Nanobody variants against a Patescibacteria HEPN domain-containing protein

Target, a HEPN domain-containing protein from the Patescibacteria group: MPYKDKSADWLFFAESDLKTAKAAFKEKIYHIVCFHCHQTMEKSFKAVLARHQRQIPKIHFLAVLFASIVPLEKPKLPEEEVLFMDRFYFPTRYPDTLPGSLPEGLPDKADAAKALEIAEKTLALIKNLLAKKKL

Starting nanobody, numbered sequentially rather than by an antibody scheme: EVQLVESGGGLVQPGGSLRLSCTTSTSSFRIIFMGWYRQAPGKQRELVASIIAGRLKNYADSMKGRFTISRDNARNTVFLEMNNLTTEDTAVYYCNAYVVTPGGRIPEYWGQGTQVTVSS

Modelled complex:
């Protein structure tokens, strides 16, 4: 069976998450903004793994995914921004919290704005890296 | 190769406490994620608590305030302090880690599990 590069599919879904986050920001639903910004980054990192034919982990923690892609593409993204975004996705908080929540409560407008900035920068960076070279 | 060894399980009465530990076999590799999962008979394995990048601690909401995760970097050991235990906490508890290896891969490792039984 010939190889199929699924990186474009991952980038398409990442773009959809970013558009959703921007719409939620206009509606002032900041925890939804943060959740979809996290999903934007997760899918962006998975696009890199798919391009390089690496097994995609079933884990949602961005720090793990980021560590997996650094040796492949060396994205210029500070680890602190990855850890900031990891705060917004915890399956262990599902029963009494909303997606994109923080341990101390719901994110505010400043959190959501920062999340959007990081997510948009990350998606653009990854799209650029993957567009420059065919594998 | 990395091995994870859990200890500290056992039989305890409701309201009691246990401290689980998980020691890794190497100090030379970066451990990007360490977590405790549990699996009760007939149920899916679920995340209990985790430490991400050695800094970000997370807890399942049902364990919040009762369980504490901590790490002793000098001994490459992660602990789970479990307080106010109930029969619903009865499960096998597994240590899990994602480890950065020299080849740049991030393999996942699991311990063999340690039984926690809460029973009067």
């Amino acid at each position: 069976m010939p190889y199929k590069d699924k990186s474009a599919d991952w980038l398409f879904f990442a773009e959809s998450d970013l558009k959703t986050a921007k719409a939620a920001f206009k509606e002032k639903i900041y925890h939804i903004v943060c959740f979809h910004c996290h999903q934007t980054m997760e899918k962006s990192f998975k696009a890199v793994l798919a391009r390089h034919q690496r097994q995609i982990p079933k884990i949602h923690f961005l720090a793990v995914l980021f560590a997996s892609i650094v040796p492949l593409e060396k994205p210029k993204l500070p680890e602190e921004e990855v850890l900031f975004m990891d705060r917004f996705y915890f399956p262990t908080r599902y029963p009494d919290t909303l997606p994109g929540s923080l341990p101390e409560g719901l994110p505010d407008k400043a959190d959501a704005a920062k999340a959007l900035e990081i997510a948009e920068k990350t998606l653009a960076l990854i799209k650029n890296l993957l567009a420059k070279k065919k594998l | 190769e990395v091995q994870l060894v859990e200890s500290g399980g056992g039989l305890v009465q409701p309201g009691g406490s246990l401290r689980l530990s998980c020691t890794t076999s190497t100090s030379s590799f970066r451990i990007i994620f360490m977590g405790w999962y549990r699996q009760a008979p007939g149920k899916q394995r679920e995340l209990v608590a985790s430490i991400i990048a050695g800094r970000l601690k997370n807890y399942a909401d049902s364990m919040k305030g009762r369980f504490t995760i901590s790490r002793d970097n000098a001994r490459n050991t992660v602990f789970l302090e479990m307080n106010n235990l109930t029969t619903e906490d009865t499960a096998v508890y597994y240590c899990n880690a994602y480890v950065v290896t020299p080849g740049g891969r991030i393999p996942e490792y699991w311990g063999q599990g340690t039984q926690v039984t809460v029973s009067s």

All structures and binding effects described here were predicted by computation, and none was measured.

With p.Tyr59His, the binder was predicted to form its complex more readily. The tyrosine, in CDR2, had made no consistent contact, whereas histidine brushed the target's Phe90. Binder Ile52 meanwhile lost its contact with target Phe61. So light a new touch did not clearly explain the gain. This variant became the incumbent, the design on which further changes were made and against which they were judged.

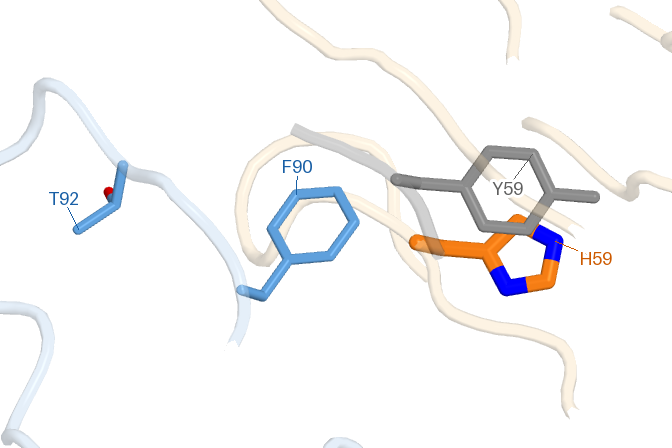
The change p.Tyr59His near target Phe90 and Thr92, with the old side chain gray, the new one orange and target residues blue. Throughout, dashed lines are the polar contacts of just the one model drawn; only those that persist from model to model count as bonds in the text.

The predicted affinity conferred by p.Phe33Tyr trailed that of the incumbent. This CDR1 ring moved from the target's Phe61 to Val64 as the whole binder shifted. Binder Ile32 traded target Ala63 for Ser68, Ile52 reached Ala63, and Leu56 reached Glu79. The salt bridge from binder Arg30 to target Glu79 broke, and binder Ala53 left target Leu83. The new contacts apparently did not repay those losses, and the change was dropped.

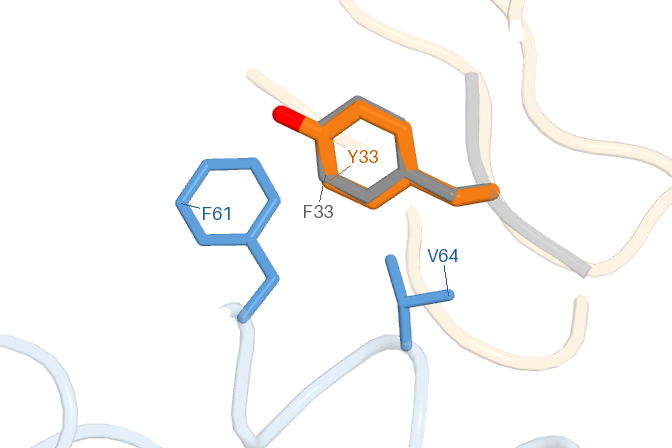
The change p.Phe33Tyr near target Phe61 and Val64, with the old binder laid onto the new pose.

When p.Phe33Tyr + p.Arg105Ile was put into the binder, predicted affinity fell. Here Tyr33 stayed against the target's Phe61, and position 105 in CDR3 had no lasting contact as either arginine or isoleucine. Neighboring Ile106 lost its hold on target Ala67. That small loss of nonpolar contact may have contributed, but the contacts explained little else. The incumbent stayed.

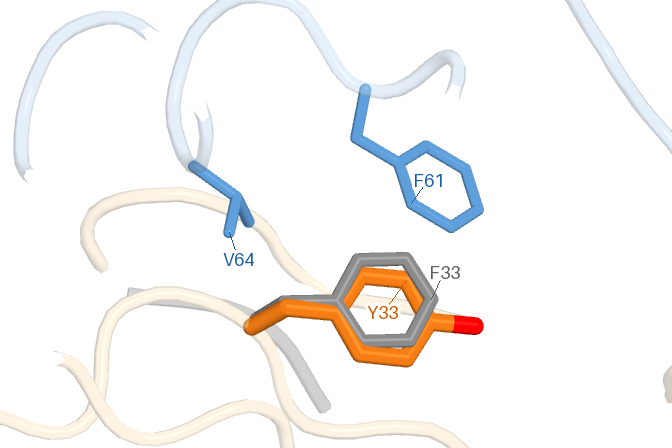
The change p.Phe33Tyr beside target Phe61 and Val64.

The p.Arg30Trp + p.Ser50Tyr + p.Tyr98Phe variant lost a great deal of predicted affinity and could not be placed reliably on the target. In the incumbent, Arg30 in CDR1 had paired with target Glu79, Ser50 in CDR2 had grazed Phe90, and Tyr98 in CDR3 had rested against Ile59 and Val64. The changes removed a charge, added bulk at a small position and took away a hydroxyl. Any of these could have mattered, and none was kept.

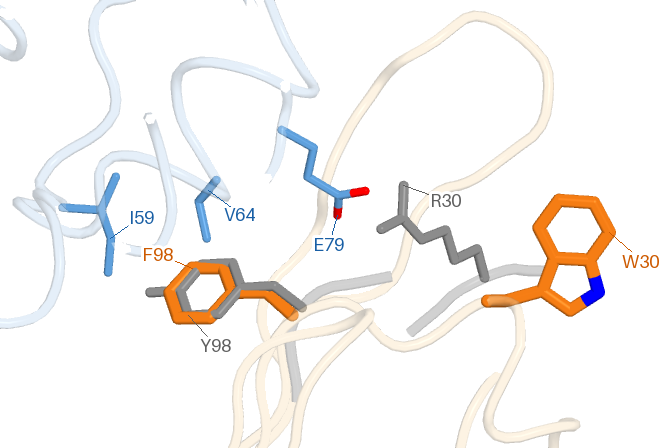
The changes p.Tyr98Phe and p.Arg30Trp, with target Ile59, Val64 and Glu79.

Once the binder carried p.Phe33Tyr + p.Asn58Phe + p.Pro107Tyr, its complex was predicted to form much more readily. Tyr33 remained on the target's Phe61. In CDR2, Phe58 kept the asparagine's contact with target Phe90 and added Tyr94, placing an aromatic ring among others. Position 107 in CDR3 had no stable contact before or after.

Elsewhere in CDR3, Tyr98 gained target Phe61 and Val100 settled against Ala67 and Ser68, while Ile106 left Ala67. The salt bridge between binder Arg30 and target Glu79 was lost. Broader nonpolar packing plausibly outweighed this, though no single change could be credited, and p.Phe33Tyr alone had been unfavorable. All three were carried into the new incumbent.

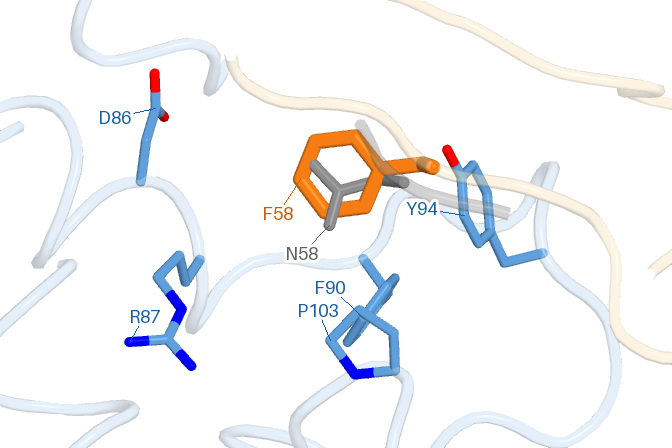
The change p.Asn58Phe among target Asp86, Arg87, Phe90, Tyr94 and Pro103.

The affinity predicted for p.Arg30Leu + p.Ala53Gly + p.Val100Ser fell far short of the incumbent's, and no dependable binding arrangement emerged. Arg30 had by then been only skimming the target's Ala67. Ala53 in CDR2, however, had lain against target Leu83, and Val100 against Ala67 and Ser68. Glycine and serine offered less nonpolar surface at those sites, a possible reason for the loss. The variant was discarded.

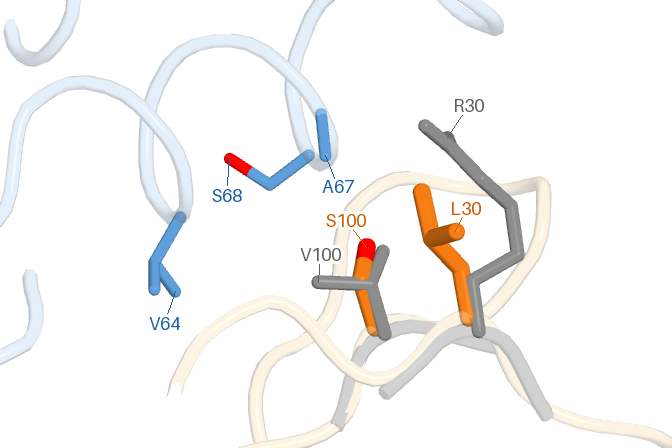
The changes p.Val100Ser and p.Arg30Leu near target Val64, Ala67 and Ser68, with the variant laid onto the earlier design's pose.

When p.Ile52Leu was introduced, predicted affinity held about level. Leucine kept this CDR2 position's contact with the target's Phe61 and also reached Ala63 and Asp86. The two side chains are alike in size and hydrophobicity, and the site seemed to accept either branching pattern. The extra contacts brought no clear benefit, so isoleucine stayed.

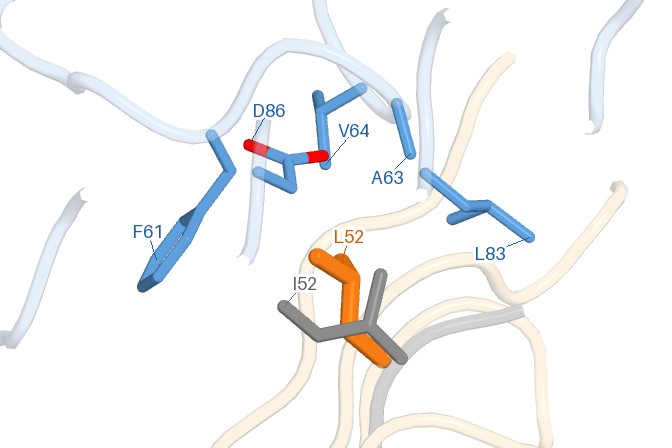
The change p.Ile52Leu among target Phe61, Ala63, Val64, Leu83 and Asp86.

The p.Glu108Ser variant suffered a large loss of predicted affinity, and its position on the target became uncertain. Glu108, in CDR3, had made no persistent target contact, so the contacts did not explain the result. It may have supported the loop's shape or contributed through longer-range electrostatics. The glutamate was retained.

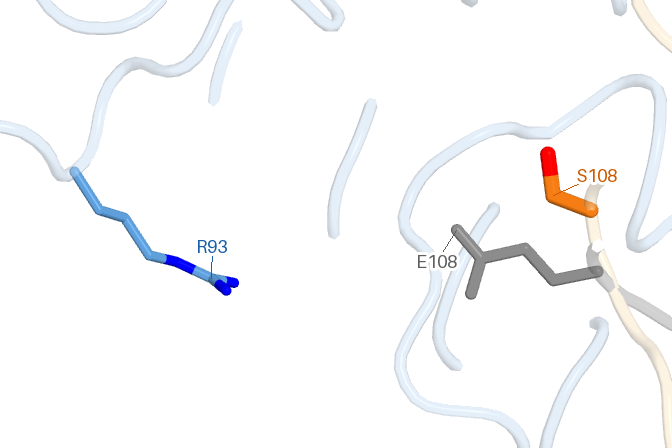
The change p.Glu108Ser, shown with target Arg93.

After p.Tyr33Trp + p.Val100Gly + p.Gly103Leu, the binder was expected to form its complex far less readily, and no trustworthy model of that complex was obtained. Tyr33 had sat against the target's Phe61 and Val100 against Ala67 and Ser68, while Gly103 in CDR3 had made a backbone hydrogen bond to target Arg54. A larger ring, a missing valine side chain and a less flexible loop were all possible causes. None of the changes went forward.

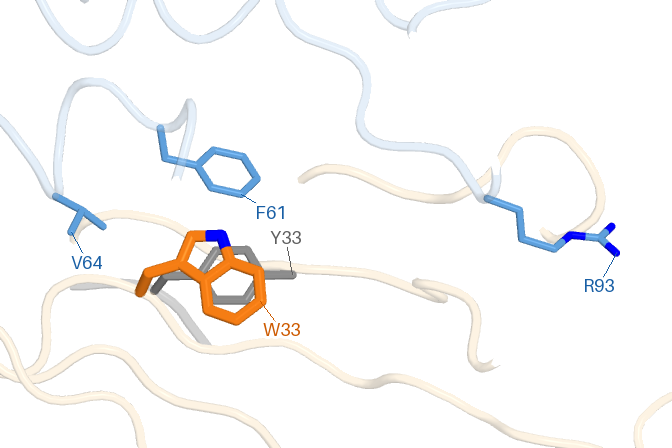
The change p.Tyr33Trp, with target Phe61, Val64 and Arg93.

The computed affinity with p.Gly104Ser was below the incumbent's. This CDR3 glycine had lightly touched the target's Arg54, Ser68 and Pro71. Serine hydrogen-bonded to the backbone of target Ser68 and leaned on Leu72, but binder Arg105 drew away from target Arg54, losing both packing and a like-charge encounter. Despite the new hydrogen bond, the loop may have fitted better with the backbone freedom of glycine, which was kept.

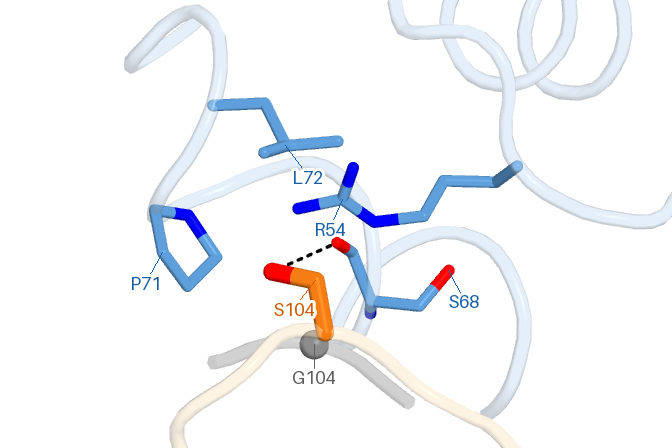
The change p.Gly104Ser among target Arg54, Ser68, Pro71 and Leu72.

With p.Ile32Gly + p.Tyr98Leu + p.Arg105Lys in the binder, predicted affinity stayed about the same. Ile32 in CDR1 had covered the target's Ala63, Val64 and Ala67, whereas glycine only grazed Val64. Leu98 preserved the tyrosine's contacts with target Ile59, Phe61 and Val64, suggesting that an aliphatic side chain could serve there. Lys105 just reached target Arg54, where arginine had pressed close despite their like charges.

Binder Arg30 regained its salt bridge to target Glu79, and binder Ala53 lost target Leu83. Better electrostatics may have offset the poorer packing. The incumbent was unchanged.

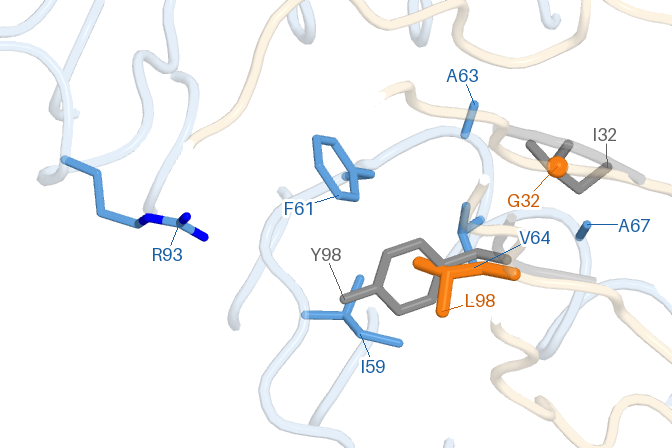
The changes p.Tyr98Leu and p.Ile32Gly, with target Ile59, Phe61, Ala63, Val64, Ala67 and Arg93.

The p.Ile32Val + p.Arg105Ile variant gained predicted affinity. The shorter Val32 gave up the target's Ala67 but held Ala63 and Val64. Ile105 lay against target Arg54 without bringing a positive charge to it, and the salt bridge from binder Arg30 to target Glu79 formed again.

Relief of repulsion with little loss of packing was a reasonable reading, although the two changes were not separated. Ile105 had also appeared in an earlier unfavorable variant, where it did not reach the target, so any benefit probably depended on context. Both changes entered the new incumbent.

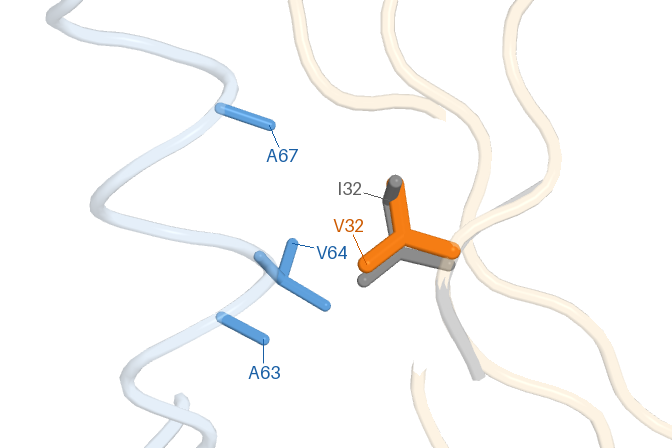
The change p.Ile32Val beside target Ala63, Val64 and Ala67.

When the binder underwent the reversion p.Phe58Asn, its complex was predicted to form about as readily. Phenylalanine had been touching the target's Phe90 and Pro103, and asparagine kept only Phe90. The ring was therefore dispensable in this background. This suggested that the earlier large gain owed more to Tyr107 or to the combination of changes than to Phe58 alone. The incumbent kept Phe58.

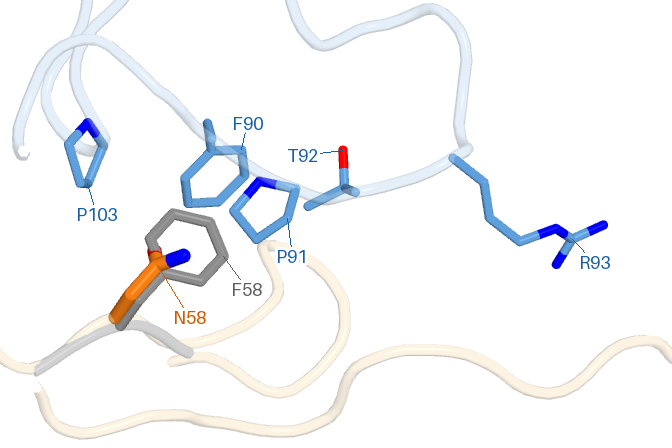
The change p.Phe58Asn near target Phe90, Pro91, Thr92, Arg93 and Pro103.

The predicted affinity conferred by p.Leu56Glu + p.Val100Tyr + p.Ile106Trp lagged far behind the incumbent's, with no convincing placement on the target. Leu56 in CDR2 had rested on target Asp86 and Arg87, so glutamate risked repulsion from the aspartate. Val100 had fitted against target Ala67 and Ser68, and Ile106 against Pro57, Val64 and Ser68. Two large rings may have overfilled that shared surface. The set was rejected.

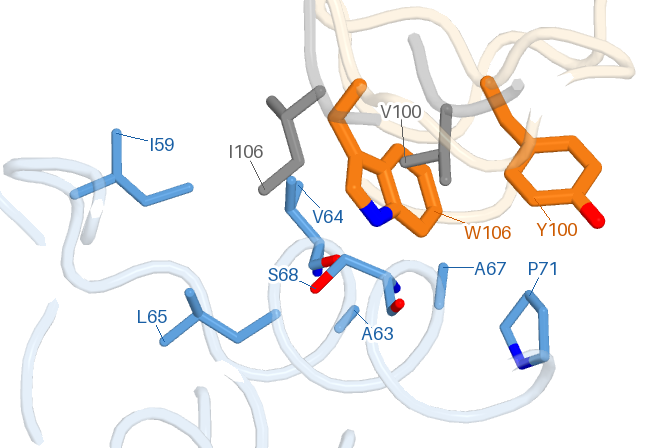
The changes p.Ile106Trp and p.Val100Tyr near target Val64, Ala67 and Ser68, with the variant laid onto the earlier design's pose.

On introducing p.Leu56Lys + p.Phe58Val + p.Gly103Met, predicted affinity dropped. Lys56 did not maintain the leucine's contacts with the target's Asp86 and Arg87, and Val58 no longer held Phe90 or Pro103. Met103 kept the backbone hydrogen bond to target Arg54, which needs no particular side chain. The loss thus seemed more likely to lie in CDR2, and the incumbent stood.

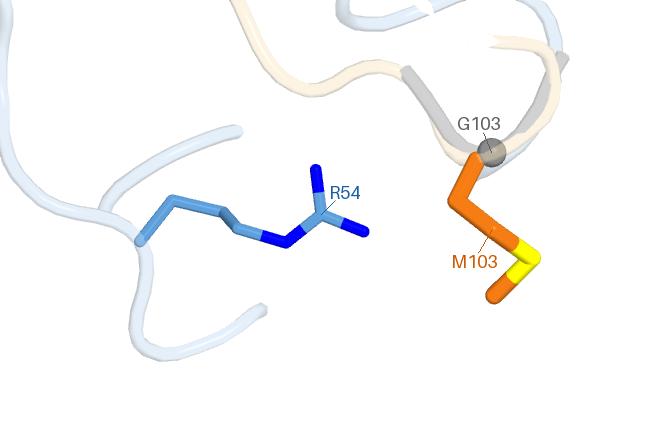
The change p.Gly103Met beside target Arg54.

The p.Ala53Ile + p.Val100Ala variant lost heavily in predicted affinity. Ile53 met the target's Ala63 and Glu79 instead of Leu83, bringing nonpolar bulk up to an acidic residue. Ala100 only brushed target Ala67, where valine had covered both Ala67 and Ser68. One side chain may have been too large and the other too small, but their effects could not be separated. Neither was adopted.

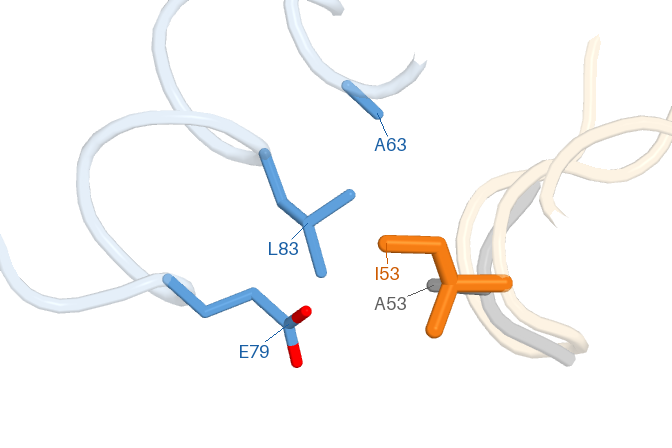
The change p.Ala53Ile near target Ala63, Glu79 and Leu83.

With p.Tyr33Arg, the complex was predicted to form much less readily. Arginine left the target's Phe61, forming a salt bridge with Glu79 and lying against Leu83 as the binder shifted. The new ion pair apparently could not replace the ring contact and the arrangement that went with it. As with the lone p.Phe33Tyr change, leaving Phe61 accompanied a poorer prediction. Tyr33 was retained.

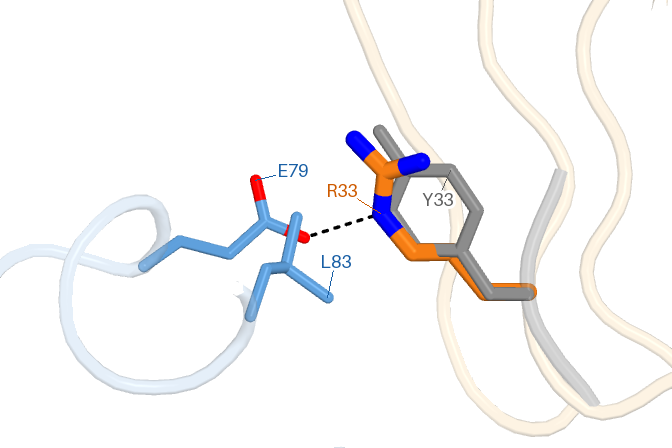
The change p.Tyr33Arg near target Glu79 and Leu83, with the old binder laid onto the new pose.

The best design overall carried p.Ile32Val + p.Phe33Tyr + p.Asn58Phe + p.Tyr59His + p.Arg105Ile + p.Pro107Tyr. It was predicted to bind far better than the starting nanobody, and its interface was modelled with confidence.

Final nanobody: EVQLVESGGGLVQPGGSLRLSCTTSTSSFRIVYMGWYRQAPGKQRELVASIIAGRLKFHADSMKGRFTISRDNARNTVFLEMNNLTTEDTAVYYCNAYVVTPGGIIYEYWGQGTQVTVSS

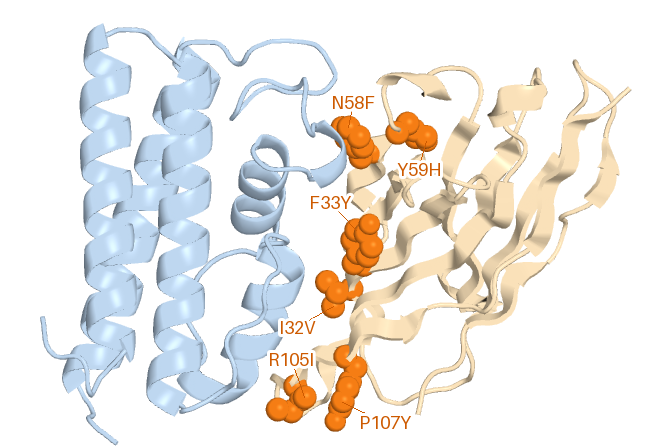
The whole final complex, with the target pale blue, the binder pale orange and side chains that differ from the start as orange spheres.

The predictions favored a binder that covered the target's largely nonpolar surface from Ile59 to Ser68 with well-sized side chains. That meant phenylalanine or tyrosine at binder position 33 against target Phe61, tyrosine or possibly leucine at 98, and branched aliphatic residues at 32, 100 and 106. Every variant that replaced Val100 fared far worse, although each also carried other changes.

In CDR2, the favored design had a small Ala53 against target Leu83 and a nonpolar Leu56 across Asp86 and Arg87. Binder Ser50, Ile52 and Phe58 surrounded target Phe90, with leucine tolerated at 52 and asparagine at 58. Binder Arg30 and Arg55 supplied positive charge to the target's acidic Glu79 and Glu80 patch, while an uncharged Ile105 faced target Arg54. His59, Tyr107 and Glu108 belonged to the favored design for reasons the contacts left unclear.

The predictions argued against arginine at binder position 33, serine at 104 and serine at 108. Less directly, they discouraged charged residues at 56, resizing 53 or 100, and large rings at 100 and 106 together. A new salt bridge or hydrogen bond was not favored where it displaced existing packing.